Minibinder variants against archaeal ribosomal protein uL22

The target is the archaeal large ribosomal subunit protein uL22.

Target sequence: MPQWEYSVKGLDPATSVKASLREVDLSPKWSREVCAAIRGMRLQDARRLLEDVVNRKRMIPYRRYRKLRAHHSQTKGPGGYPVKVAKHLLKLLDSLEANAEFKGLDTDRLVLVHAQAHKGRVVKKFFPRAFGRATPHNRTLVHIEIAAVQTP

Starting binder sequence: DHEEEREVMAIINEILELMRQQRDAGGGAAMRLKHQIVANLNRLADRYDLSAEQIIALLQAAQ

A model of the two together, with the target as the first chain:
Amino acid sequence: MPQWEYSVKGLDPATSVKASLREVDLSPKWSREVCAAIRGMRLQDARRLLEDVVNRKRMIPYRRYRKLRAHHSQTKGPGGYPVKVAKHLLKLLDSLEANAEFKGLDTDRLVLVHAQAHKGRVVKKFFPRAFGRATPHNRTLVHIEIAAVQTP
Amino acid sequence: DHEEEREVMAIINEILELMRQQRDAGGGAAMRLKHQIVANLNRLADRYDLSAEQIIALLQAAQ
Repeated sequence: MPQWEYSVKGLDPATSVKASLREVDLSPKWSREVCAAIRGMRLQDARRLLEDVVNRKRMIPYRRYRKLRAHHSQTKGPGGYPVKVAKHLLKLLDSLEANAEFKGLDTDRLVLVHAQAHKGRVVKKFFPRAFGRATPHNRTLVHIEIAAVQTP
Repeated sequence: DHEEEREVMAIINEILELMRQQRDAGGGAAMRLKHQIVANLNRLADRYDLSAEQIIALLQAAQ
């Protein structure tokens, strides 16, 4: 490891901010795709994108598209509108902005340099015994974390 | 070893310049700059084994 790296302080310096969601019932796959879509964006561009997703004006593409055939163009299957994820991320961006304002940062100069979604625990559920047996209905919770730095 | 430090800081400064250009960009240019920023963030992580925390700290320190 380079010897110079150890002069670095922690992540709570004056020019960066972070925020997270914990234990939220969201699609893990969509959460990862939306995080990838906003990573590297200015805060205000990310907000605009997420608002457009909520209003179904812009799609979020699936980055892992396993099948390429001439006919797939007719379905628009490589993307969608993850409205629930987008709504949660809009609230998360609001929290990030509030943290930045508390620190006296210029929110128009914030760029998202970190955005990740992680699987959390699985919540086990069952449908009622309408037919004499329970049917499992498992739901995976997610954690989302974002971080931004004020840029020049 | 000063050579590796110089290489890392060159990439950090490139990211900051791309972010500066991004402030004035719209539409497709903003998206192209976003992809370039992410590519350089990934280069730091993959080639120099830097964590997101370390990269963020370097971006802040270079300003």

Every structure and outcome here is computed rather than measured, with each verdict resting on how a predicted interface scores.

1. What does Q22E+Q54R do to the starting design, where binder Q22 hydrogen-bonds to the backbone of target G40 and contacts target R42, while binder Q54 has no steady partner? The pair is predicted to destabilize the complex greatly, so the start remains the working design. The mutant cannot be placed reliably on the target. Glutamate lacks glutamine's hydrogen-bond donor, which may matter, but the two changes cannot be judged separately.

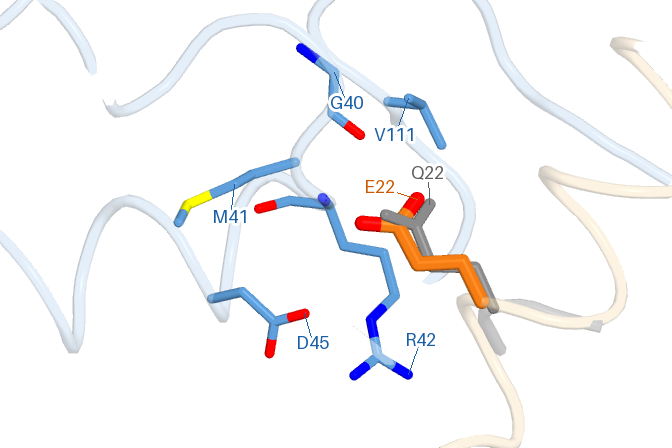
Binder Q22E beside target G40, M41 and R42, with the old side chain gray, the new one orange and target residues blue. These views use one predicted model apiece and draw its polar contacts as dashes; the text counts only contacts that most of the models share.

2. How does I37L+I56V fare, given that binder I37 only grazes target G40 and binder I56 rests on target V113? It is far inferior by the score, and no dependable binding geometry emerges. Valine may be too short to cover V113, or leucine may fit poorly in the binder's second helix.

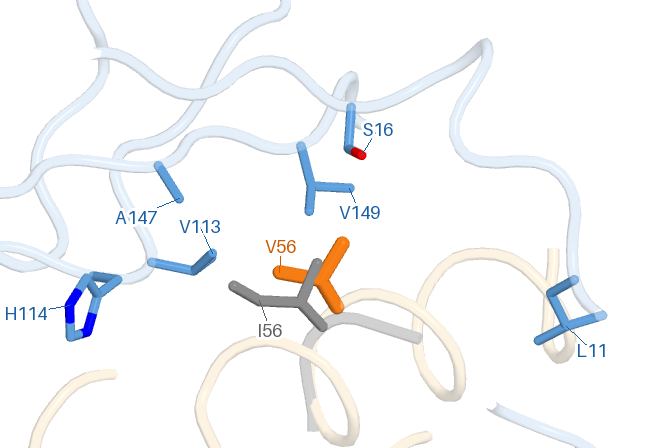
Binder I56V with target V113, H114, A147 and V149.

3. What follows from Q22L alone, which replaces the first-helix amide bonded to the backbone of target G40? Strong destabilization of the complex is predicted. The mutant's placement is too uncertain for contacts to be read. Leucine has similar bulk but no polar side-chain group, suggesting that this site needs the hydrogen bond.

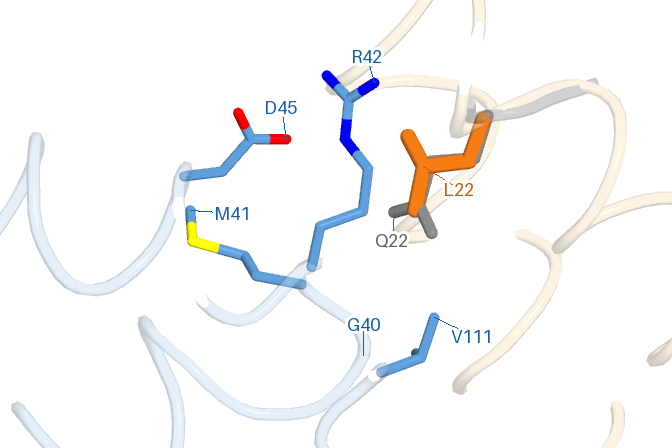
Binder Q22L near target G40, M41 and R42.

4. Binder V38, in the second helix, lies against target R39. What is the effect of V38I? By the score, this mutant is far inferior to the working design. It has no trustworthy position on the target. One extra methylene may crowd a close fit, though there are no contacts to confirm this.

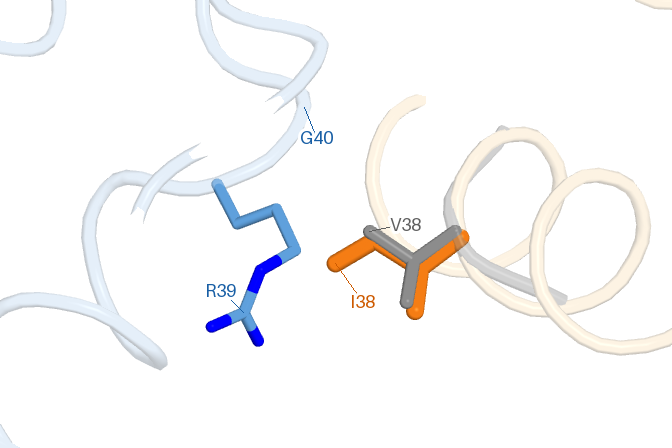
Binder V38I next to target R39 and G40.

5. Binder Q60, late in the third helix, touches target P13 and V149 and hydrogen-bonds to target T15 and S16. How does Q60P compare? It is predicted to destabilize the complex severely, leaving the binding mode unresolved. Proline has no backbone NH and tends to distort helices, so the likely harm goes beyond losing the side-chain bonds.

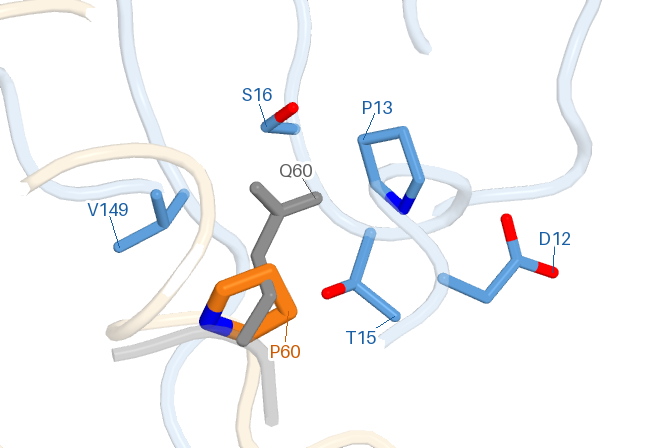
Binder Q60P among target P13, T15, S16 and V149.

6. Does I37H matter, when binder I37 makes only glancing contact with target G40? It does: the mutant is far inferior by the score, with no reliable docked arrangement. So faint a contact does not explain the loss. Isoleucine may instead support the binder's own helix packing, where a polar ring would fit badly.

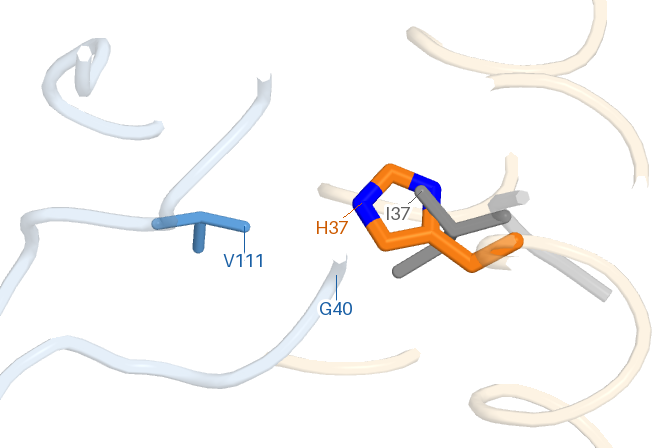
Binder I37H with target G40 and V111.

7. What happens with E53D, which shortens an acidic third-helix side chain that leans on target L11? The change is predicted to stabilize the complex, and this mutant becomes the working design. Binder D53 forms a salt bridge with target K18. Elsewhere, binder N42 gains a hydrogen bond to target R39, binder L50 meets target W4, and binder I56 reaches target V149. Since the charge is unchanged, the benefit probably comes from where the shorter side chain holds its carboxylate.

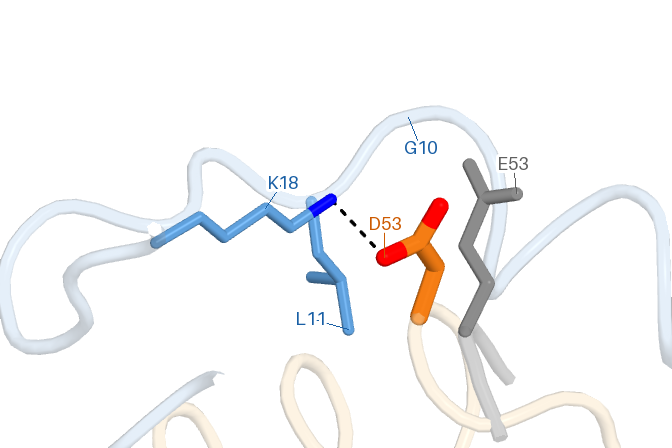
Binder E53D beside target G10, L11 and K18.

8. Binder E5 sits against target W4, and binder Q22 still bonds to target G40 and R42. Where does E5Q+Q22M stand? It is far inferior to the working design by the score, and its position on the target is uncertain. Methionine cannot replace the amide's hydrogen bond, in keeping with Q22L, although E5Q may contribute.

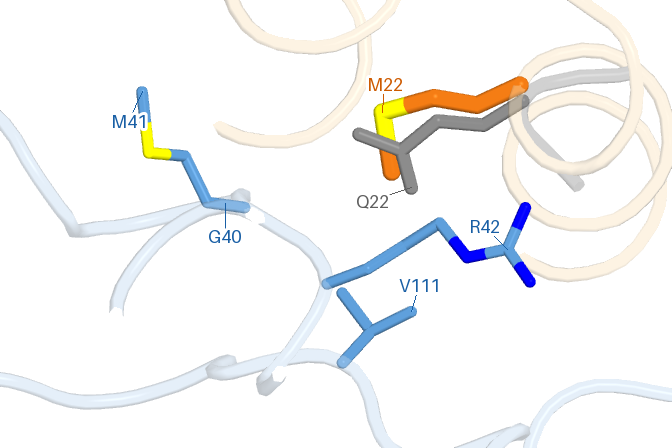
Binder Q22M near target G40, M41, R42 and V111.

9. What comes of Q22K+A57R, which alters that same glutamine at target G40 and R42, plus a third-helix alanine touching target L11? Together they are predicted to destabilize the complex greatly, and no credible arrangement is found. Lysine may be repelled by target R42, and arginine may be too large for the alanine's space, but neither effect is isolated.

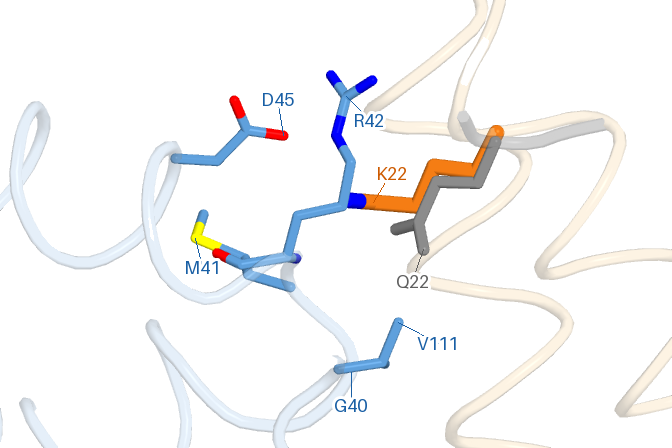
Binder Q22K with target G40, R42 and D45.

10. How does I37N perform, putting a small amide where binder I37 brushes target G40? By the score it is far inferior, again without a dependable placement. Both histidine and asparagine fare badly as single changes, which supports the inference that the binder needs isoleucine's hydrophobic shape here to hold its helices in position.

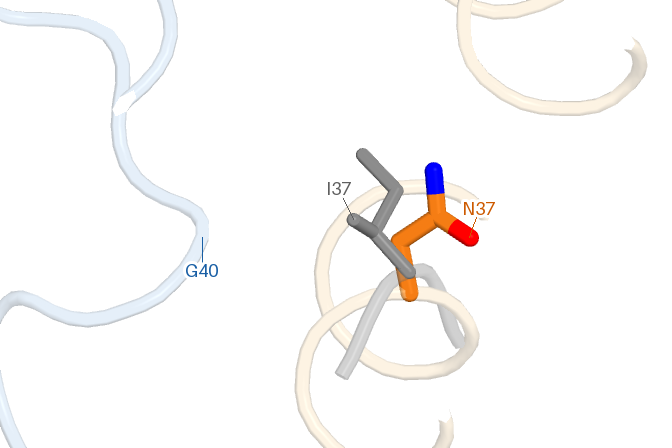
Binder I37N beside target G40.

11. In the working design, binder E4 skims target P2 and W4, while binder Q60 touches target P13 and hydrogen-bonds to target T15 and S16. What does E4M+Q60F do? The score is essentially level, and the changes are not kept. Binder M4 settles against target W4, and binder F60 against target T15. The hydrogen bonds of Q60 appear dispensable, although a gain from one change could mask a loss from the other.

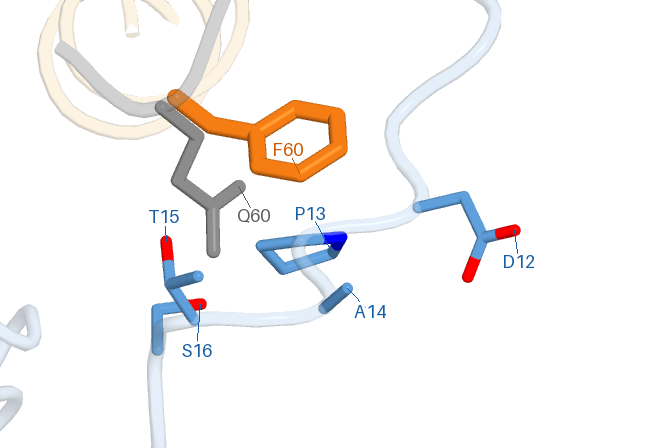
Binder Q60F among target P13, A14, T15 and S16.

12. Binder M19, in the first helix, nestles against target V111 and T151. What results from M19Q? A large destabilization of the complex is predicted, and the mutant's contacts cannot be assigned with confidence. Glutamine is nearly as long as methionine, so the probable cost is placing a polar amide against the nonpolar side chain of target V111.

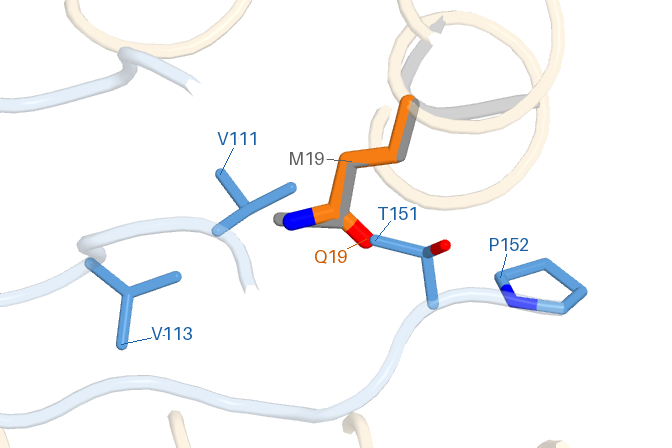
Binder M19Q with target V111, V113, T151 and P152.

13. What about Q60T, a smaller, branched residue in place of the glutamine that touches target P13 and bonds to target T15 and S16? This mutant is superior by the score and becomes the working design, retaining E53D. Binder T60 gives up the hydrogen bonds and fits against target P13, T15 and V149. Compact packing seems to be worth more here than those bonds.

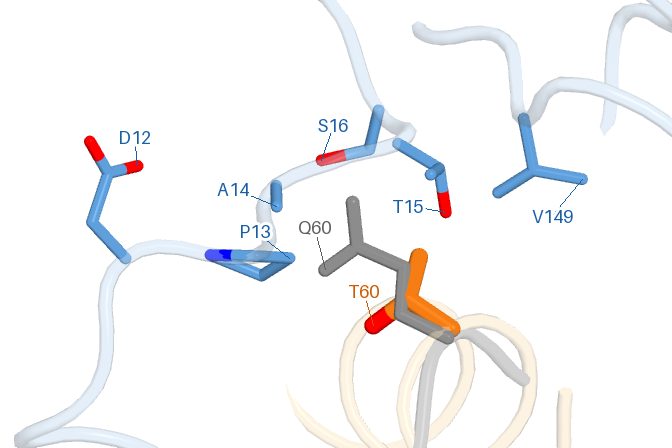
Binder Q60T near target P13, T15, S16 and V149.

14. Neither binder D1, at the chain's start, nor binder N42, in the second helix, holds a steady target contact in the current working design. Does D1S+N42D make a difference? It is predicted to stabilize the complex, and both changes are carried forward. Binder D42 forms a salt bridge with target R39, while binder S1 remains without a partner. The new charge pair is the likelier cause, though neither change is tested alone.

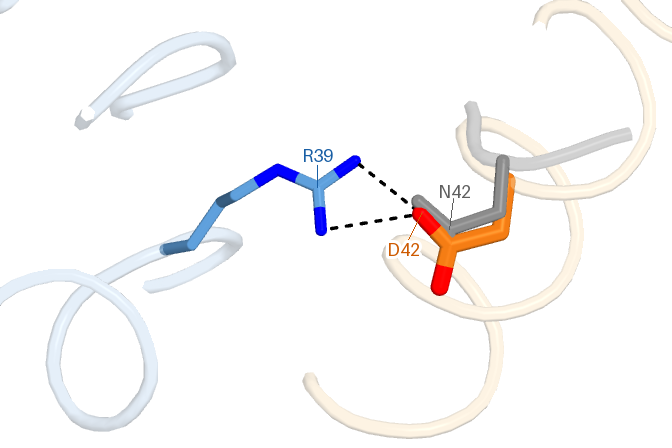
Binder N42D beside target R39.

15. What is the effect of L41A, which trims a second-helix leucine resting on target V113? The mutant is far inferior by the score, with no well-defined bound position. Alanine probably leaves a gap in the hydrophobic patch that binder L41 and I56 form over that target valine.

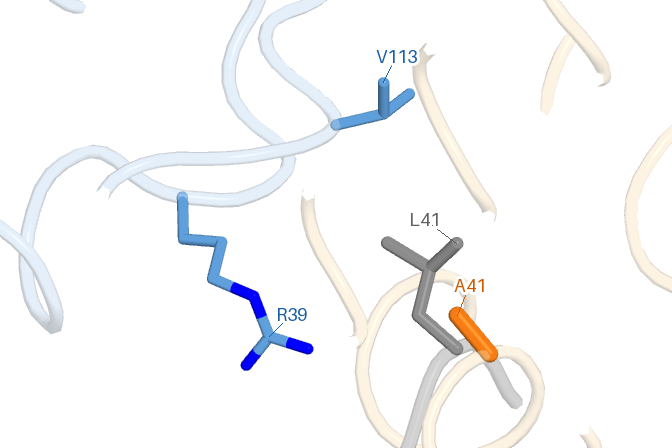
Binder L41A with target R39 and V113.

16. Binder A52 touches target H114, and binder T60 sits against target P13, T15 and V149. How does A52D+T60E fare? It is predicted to destabilize the complex greatly, so the working design stands. Binder D52 adds a hydrogen bond to target H114, binder E60 bonds to the backbone of target A14 and T15 but loses V149, and binder L58 meets target V8. These added contacts do not explain the decline. Stripping water from the new carboxylates may cost more than their bonds repay, and either change could be responsible.

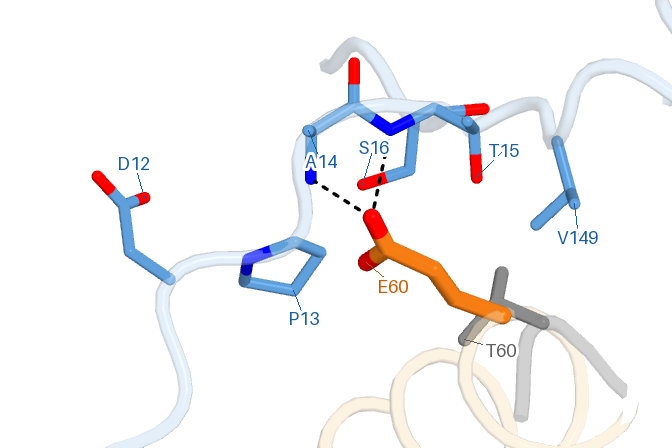
Binder T60E among target P13, A14, T15 and V149.

The best design overall is the mutant from paragraph 14, which carries D1S+N42D+E53D+Q60T. It is far superior to the start by the score, and its interface is predicted with confidence.

Final binder sequence: SHEEEREVMAIINEILELMRQQRDAGGGAAMRLKHQIVANLDRLADRYDLSADQIIALLTAAQ

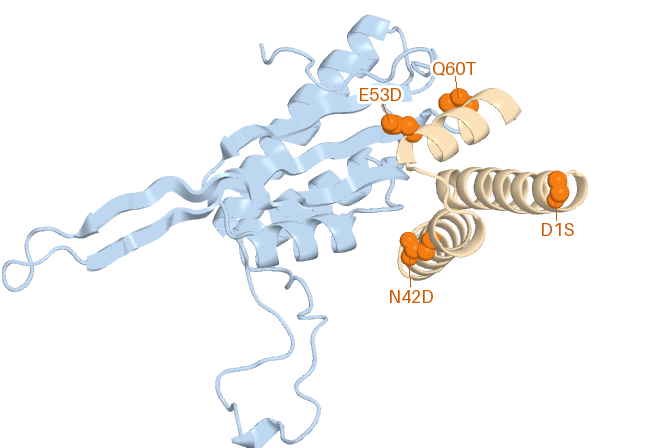
The whole final complex, with the target pale blue, the binder pale orange and side chains that differ from the start as orange spheres.

The predictions favor a binder with a hydrophobic center: M19 against target V111 and T151, L41 against target V113, and I56 against target V113 and V149. Nearby, they favor glutamine at binder position 22, whose amide bonds to the backbone of target G40, and valine at position 38 against target R39. Isoleucine is preferred at binder position 37, perhaps for the binder's own fold.

Around that center, the predictions favor aspartates facing the target's basic residues: binder D53 for target K18 and, less certainly because it arrives with D1S, binder D42 for target R39. Compact threonine is the best residue tried at binder position 60, against target P13, T15 and V149.

They argue against replacing binder Q22, making positions 19 or 37 polar, shrinking L41, enlarging V38, putting proline at 60, or making 52 and 60 acidic together. Negative charge appears to help where it meets a positive partner, and extra hydrogen bonds alone do not guarantee a more stable predicted complex.